Shaping a helical minibinder against Cas9

A phenylalanine juts from one of the target's helices, its ring flanked by isoleucines and other nonpolar side chains. The target is a portion of the bacterial CRISPR-associated endonuclease Cas9, and the binder is a 74-residue miniprotein of three helices. Every structure and binding outcome here is computed, and none is measured.

Target sequence: MAILLTNGKFYIAHNRTGAVIKVADIEQAQDFYSVERAINQRNRTPGKCAGYYYIDTEKNKAKIKRKSYSDEERKIIYNKSGGRCELCGQRLLFEEMTLDHIVPLSMGGEDSMENLQTACYACNQFKSNILPDDFMDRIIKIFLYQTEKKCSKDMKLKIMHKLVEAL

Starting binder: SDEEGKRIVEVLKLMREQTKLYTEAVKSGDKKAAEKHKRELENLFAEFISFLKKHGIPPLVFELIFESMLNKIQ

This is the structural model for those sequences.
Amino acid sequence: MAILLTNGKFYIAHNRTGAVIKVADIEQAQDFYSVERAINQRNRTPGKCAGYYYIDTEKNKAKIKRKSYSDEERKIIYNKSGGRCELCGQRLLFEEMTLDHIVPLSMGGEDSMENLQTACYACNQFKSNILPDDFMDRIIKIFLYQTEKKCSKDMKLKIMHKLVEAL
Amino acid sequence: SDEEGKRIVEVLKLMREQTKLYTEAVKSGDKKAAEKHKRELENLFAEFISFLKKHGIPPLVFELIFESMLNKIQ
Repeated sequence: MAILLTNGKFYIAHNRTGAVIKVADIEQAQDFYSVERAINQRNRTPGKCAGYYYIDTEKNKAKIKRKSYSDEERKIIYNKSGGRCELCGQRLLFEEMTLDHIVPLSMGGEDSMENLQTACYACNQFKSNILPDDFMDRIIKIFLYQTEKKCSKDMKLKIMHKLVEAL
Repeated sequence: SDEEGKRIVEVLKLMREQTKLYTEAVKSGDKKAAEKHKRELENLFAEFISFLKKHGIPPLVFELIFESMLNKIQ
């Protein structure tokens, strides 16, 4: 059971010196172990935790152990993506990237660099209840980018894109 | 072809409409309407997935998002 603080985009964490920081990747988030400890953190640093609320990750069935990847490994993946979400194409700062398993571990995907891609928070978090309300908008955004990647110069594709964008 | 492009735009439009109708039916407790709209949405999604596969676009991320959406609404 992990108790985290989130604002829907980022999670509260601590760096090596103990300073409160925000991270986009849930695997880097501070586990507070209890609601009381999460509330205490909010009370101790109300400015940095403004708009943050606690969540209990047990509902999301995150039981599968995952490897921790170094900043150097994350930079390799980030640079391979050209600094964009591989799903929706959104430009990302390195601190905004998340690591997304191309094939989920629960479906037999390997926990390895070859099965990781850069994703934005929204594309990585639609598997949870944190950003629930724009599923169709996310599907459309990902569809447009994926079709652009596969079919880049087809005039019929450009017309389809204009029509989909108006949805 | 041009017909395929027009169809997939219509499929996406219908999926958005059925998602709204499904959400409203679940919220109102109308189980019969919810089951109908869920079935319509699933059929449209299957057509969307078939389009993706035909054009070499991996369907997995869309399947995961769709499953998450259904679980959230239900």

That phenylalanine is the target's F143. The binder's first helix lies along the target's M136, M160, V164 and L167, its second meets F143, and its third runs from F143 toward F126 and F135. Each trial alters the best design so far, called the template.

Does L to W at position 60, in the third helix, outperform the template in predicted binding? No, they perform alike. L60 touches the target's V103 and M107, whereas W60 rests on P104, which the binder's L64 gives up. One nonpolar contact seems to replace another, and L60 stays.

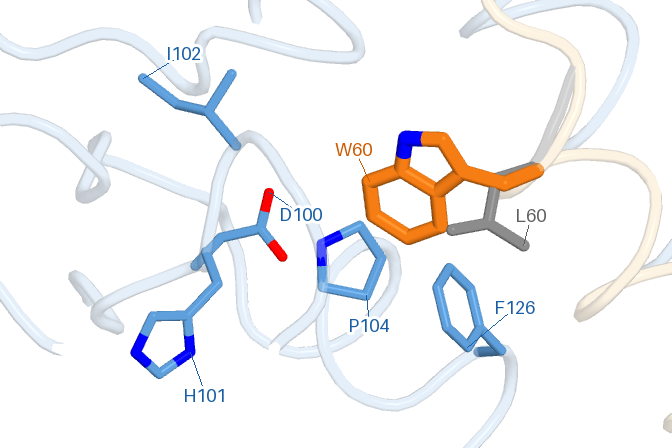
L to W at position 60 near the target's I102, P104 and F126, with the old side chain gray, the new one orange and target residues blue. Each close-up shows one of several predicted models, with close polar atoms joined by dashes; only those that persist from model to model count as bonds in the text.

How should a variant with M to P at position 15 and F to W at position 48 rank in predicted binding? Far below the template. In the first and second helices respectively, M15 touches the target's M136 and F48 covers I139 and F143, but the variant has no reliable placement. Proline may disrupt the helix, or tryptophan may crowd the interface.

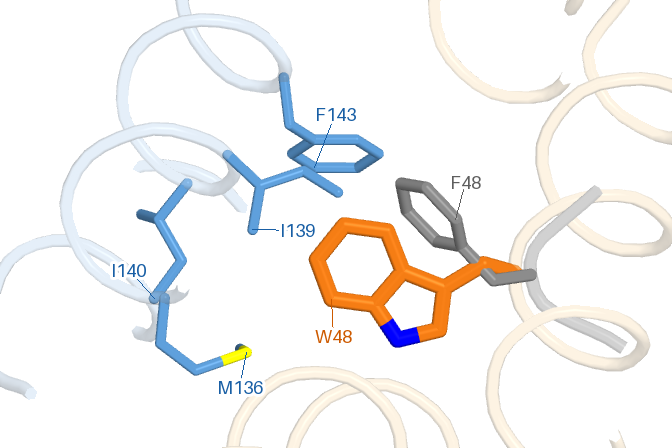
F to W at position 48, with the target's M136, I139, I140 and F143.

How is predicted binding affected by L to M at position 12 together with F to Y at position 62? Very negatively. L12 in the first helix meets the target's F143 and V164, while F62 in the third meets I139, I142 and F143. The variant cannot be docked with confidence. Burying a hydroxyl in this greasy patch could be costly, though the methionine may also contribute.

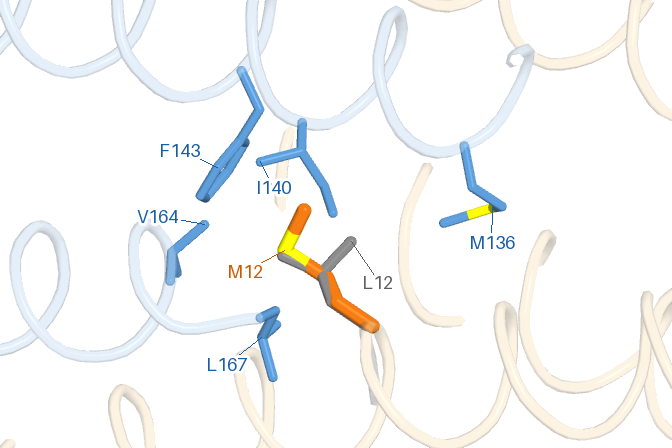
L to M at position 12, overlaid on the earlier pose, with the target's I140, F143 and V164.

Would you expect F to N at position 62, alone, to improve or spoil binding? It is predicted to spoil it. N62 keeps no lasting hold on the target, and the binder settles differently, with its I8 and L12 leaving F143. A small polar amide is probably a poor replacement for a ring among nonpolar side chains, so F62 stays.

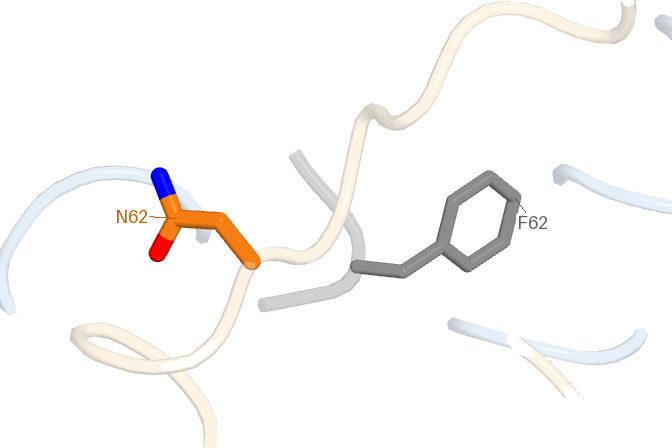
F to N at position 62, with no target residue near enough to draw.

What happens to predicted affinity with L to H at position 12 and F to L at position 62? It falls steeply. Both original residues touch the target's F143, and without them no trustworthy complex emerges. Histidine adds polarity and leucine fills less space, but their effects cannot be separated.

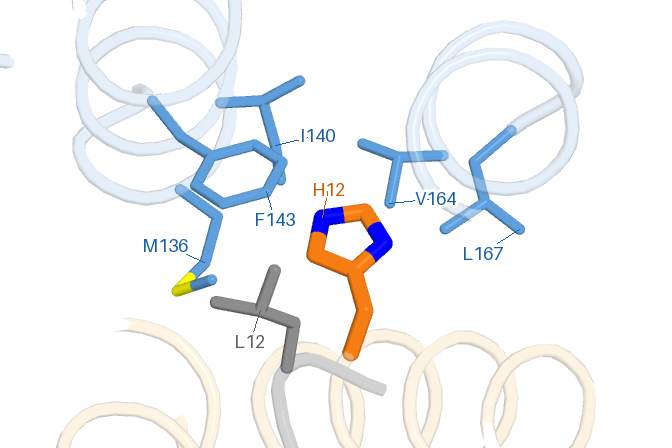
L to H at position 12, with the target's M136, F143, V164 and L167.

Does S to W at position 68, in the third helix, beat the template in predicted binding? No, they are comparable. Both residues hydrogen-bond to the backbone of the target's F126, and tryptophan exchanges serine's contact with F135 for F126 and K127. There is apparently room for bulk here but little reward, and S68 stays.

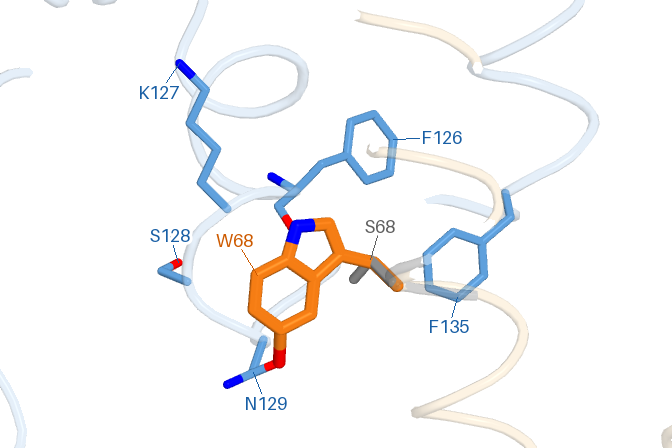
S to W at position 68, with the target's F126, K127 and F135.

Where should K to N at position 72, near the end of the third helix, rank in predicted binding? Far above the template. K72 leans on the target's F135, whereas N72 hydrogen-bonds to N129 and the backbone of I130. The short amide seems well matched to this loop's polar groups. The binder's V9 and L12 also gain contact with L167, and this variant becomes the template.

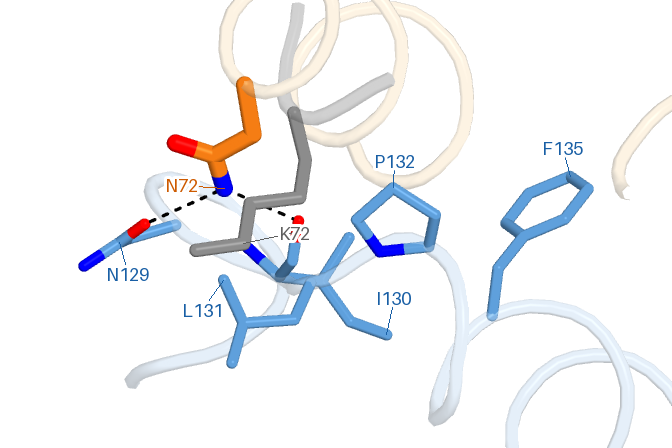
K to N at position 72, with the target's N129, I130 and F135.

How does R to K at position 39, in the second helix, affect predicted binding? It doesn't, really. Neither residue engages the target consistently, and the positive charge is preserved. R39 stays.

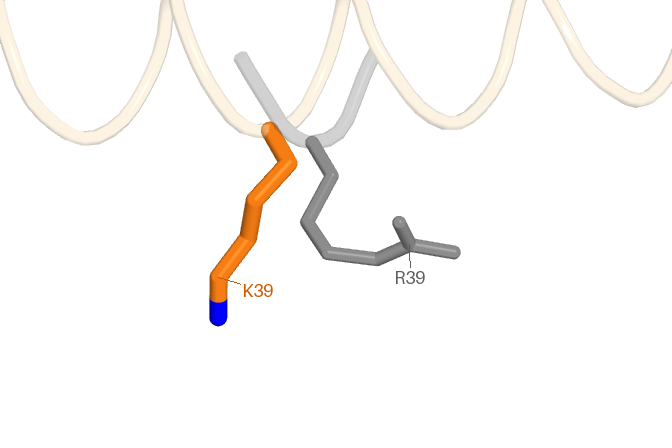
R to K at position 39, with no target residue within drawing range.

Do G to P at position 5 and L to Q at position 64 together tend to improve or spoil binding? They are predicted to improve it. Early in the first helix, G5 only grazes the target's M160 and L163, while P5 sits against I159 and M160. In the third helix, Q64 keeps leucine's contact with K127 but releases P104. The binder's H55 also gains a hydrogen bond to D154.

Proline is often tolerated near a helix's start and adds nonpolar surface, while glutamine may suit a lysine neighbor. Neither can take sole credit, and both enter the template.

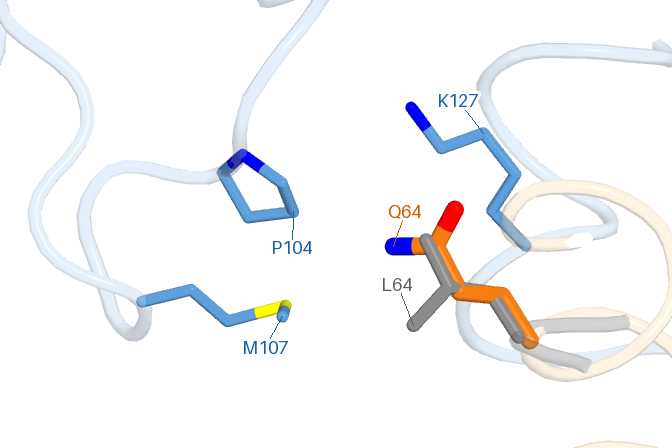
L to Q at position 64, with the target's P104, M107 and K127.

How does predicted affinity change with V to L at position 9 and S to Y at position 68? It drops sharply. In the first helix, L9 adds the target's V164 to valine's contacts with L163 and L167. Y68 touches F126, N129 and F135 but loses serine's hydrogen bonds to the backbone of F126 and I130. The binder's L12 and R16 also leave M136. Since tryptophan was tolerated at 68 in an earlier template, bulk there is an incomplete explanation, and the lost bonds or the larger L9 may matter.

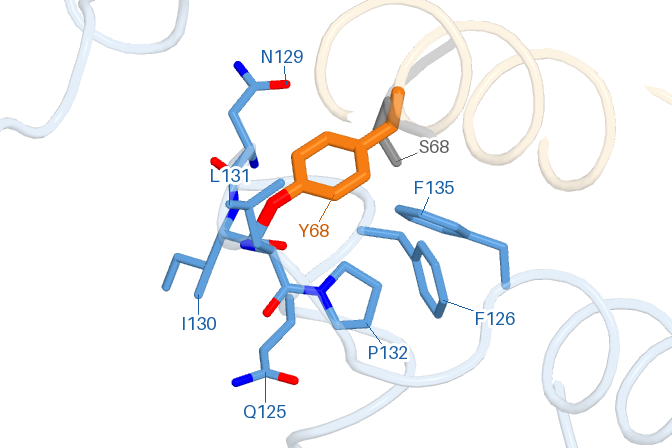
S to Y at position 68, with the target's F126, N129, I130 and F135.

Is a variant with I to L at position 8 and L to R at position 52 predicted to outperform the template? No, it underperforms badly. L8 in the first helix retains isoleucine's contact with the target's M160, but R52 in the second loses leucine's contact with F143. A charge beside this nonpolar patch is the likelier cause, though it is not tested alone.

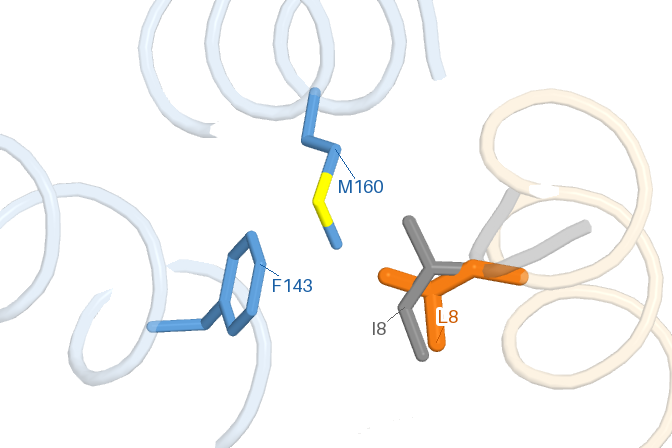
I to L at position 8, with the target's F143 and M160.

How should E to Q at position 4, combined with F to I at position 62, rank in predicted binding? Far below the template. E4 in the first helix forms a salt bridge with the target's K156 and touches M160, while neutral Q4 only brushes them. I62 fails to maintain the ring's contacts with I139, I142 and F143. Either loss could contribute, and nonpolar character alone does not preserve the fit at 62.

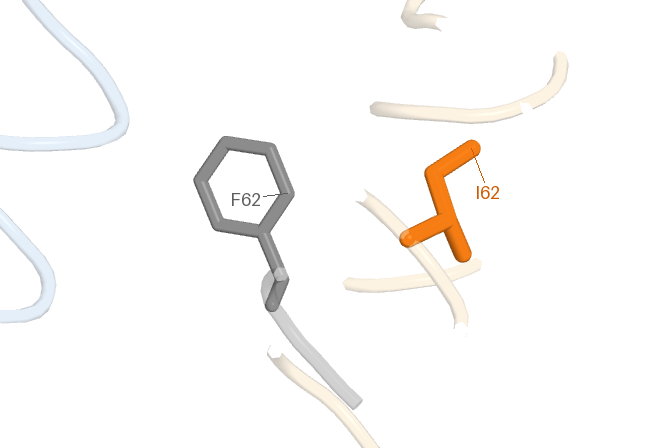
F to I at position 62, with no target residue close enough to show.

How is predicted binding affected by F to Y at position 66, in the third helix? Hardly at all. Either ring lies against the target's F135, so the added hydroxyl seems easily accommodated. F66 stays.

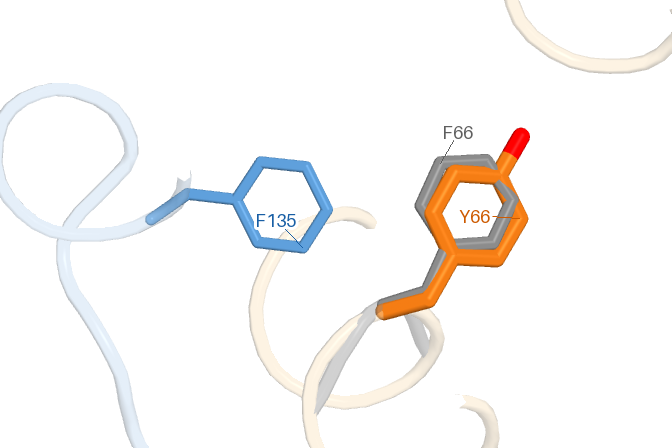
F to Y at position 66, beside the target's F135.

Would P to W at position 5 improve or spoil binding? It is predicted to spoil it. Tryptophan gives up proline's contact with the target's I159, keeps M160, reaches C151 and L157, and hydrogen-bonds to D154. However, the binder's E4 loses its salt bridge with K156, and both E4 and I8 leave M160. The large ring may displace its neighbors, so P5 stays.

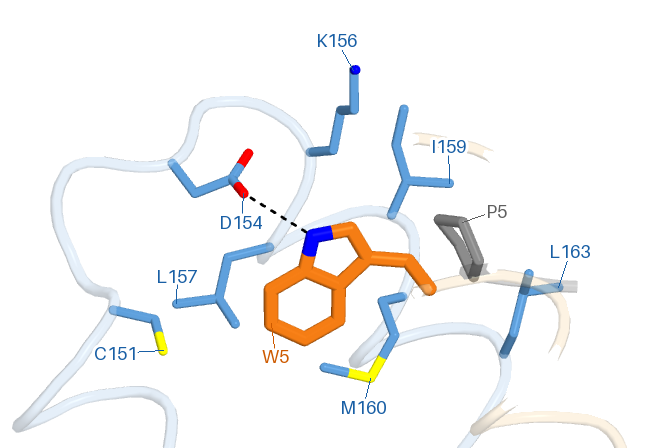
P to W at position 5, with the target's C151, D154, L157 and M160.

What does N to T at position 72 do to predicted affinity? It holds steady. Threonine loses the hydrogen bond to the target's N129, keeps the one to the backbone of I130, and nestles against I130 and L131. This suggests that a small polar residue reaching that backbone is sufficient. N72 stays.

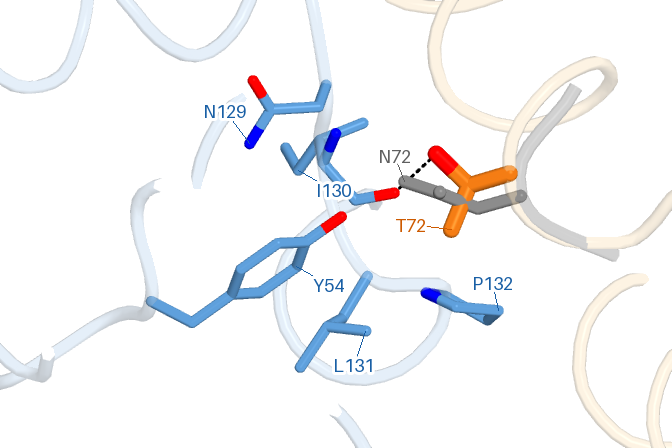
N to T at position 72, with the target's N129, I130 and L131.

Does I to V at position 8 outperform the template in predicted binding? No, the two are level. Valine still reaches the target's M160, so isoleucine's extra carbon appears dispensable. I8 stays.

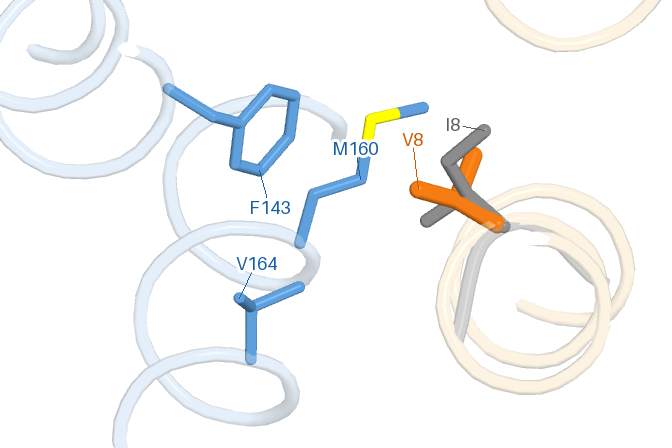
I to V at position 8, with the target's F143, M160 and V164.

Where should V to Y at position 9, together with N to Y at position 72, rank in predicted binding? Far below the template. Y9 keeps valine's contacts with the target's L163 and L167, while Y72 touches L131 but forfeits the hydrogen bonds to N129 and I130. That loss fits the apparent value of a small polar residue at 72, although crowding at 9 may share the blame.

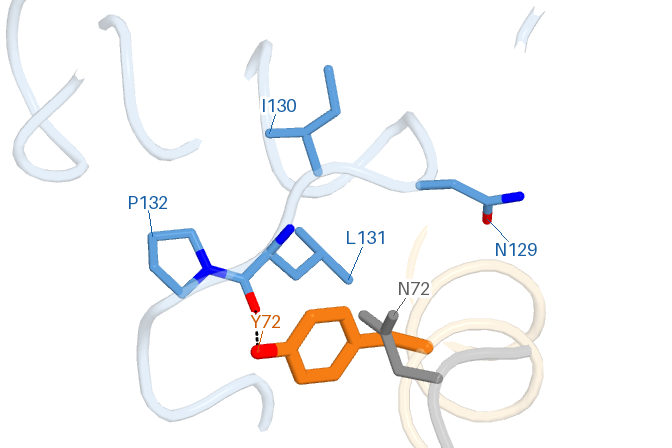
N to Y at position 72, with the target's N129, I130 and L131.

The best design overall carries G to P at position 5, L to Q at position 64 and K to N at position 72. It is predicted to bind far better than the starting design, with a confidently modelled interface.

Final binder: SDEEPKRIVEVLKLMREQTKLYTEAVKSGDKKAAEKHKRELENLFAEFISFLKKHGIPPLVFEQIFESMLNNIQ

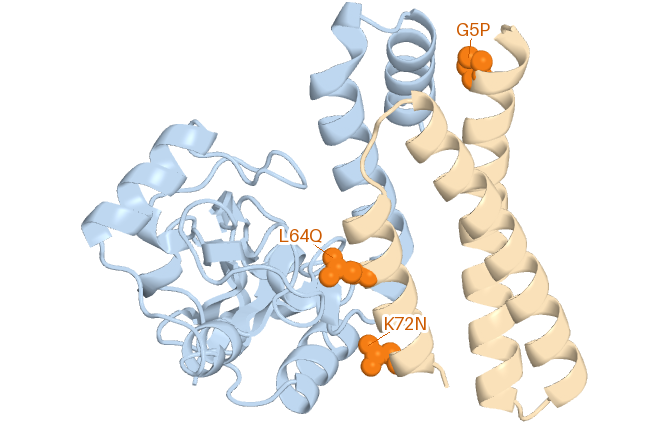
The final complex, with the target pale blue, the binder pale orange and side chains that differ from the start as orange spheres.

The predictions favor a nonpolar center, with the binder's F48, L52 and F62 covering the target's I139, I142 and F143. Phenylalanine at 62 looks especially worth keeping, though only its replacement by asparagine is tested alone. At the target's loop, they favor asparagine or threonine at 72 to bond with the backbone of I130, with S68 and Q64 nearby. Along the first helix, they favor compact nonpolar residues at 5, 8, 9 and 12 against the target's M136 and its I159 to L167 stretch, with E4 paired to K156.

Binder positions 39, 60 and 66 accept the substitutions tried, without predicted gain. The predictions argue against asparagine at 62 and tryptophan at 5. Less certainly, because the evidence comes from paired substitutions, they also discourage charge at 52, proline at 15, larger residues at 9 or 48, replacing L12, and tyrosine at 68 or 72.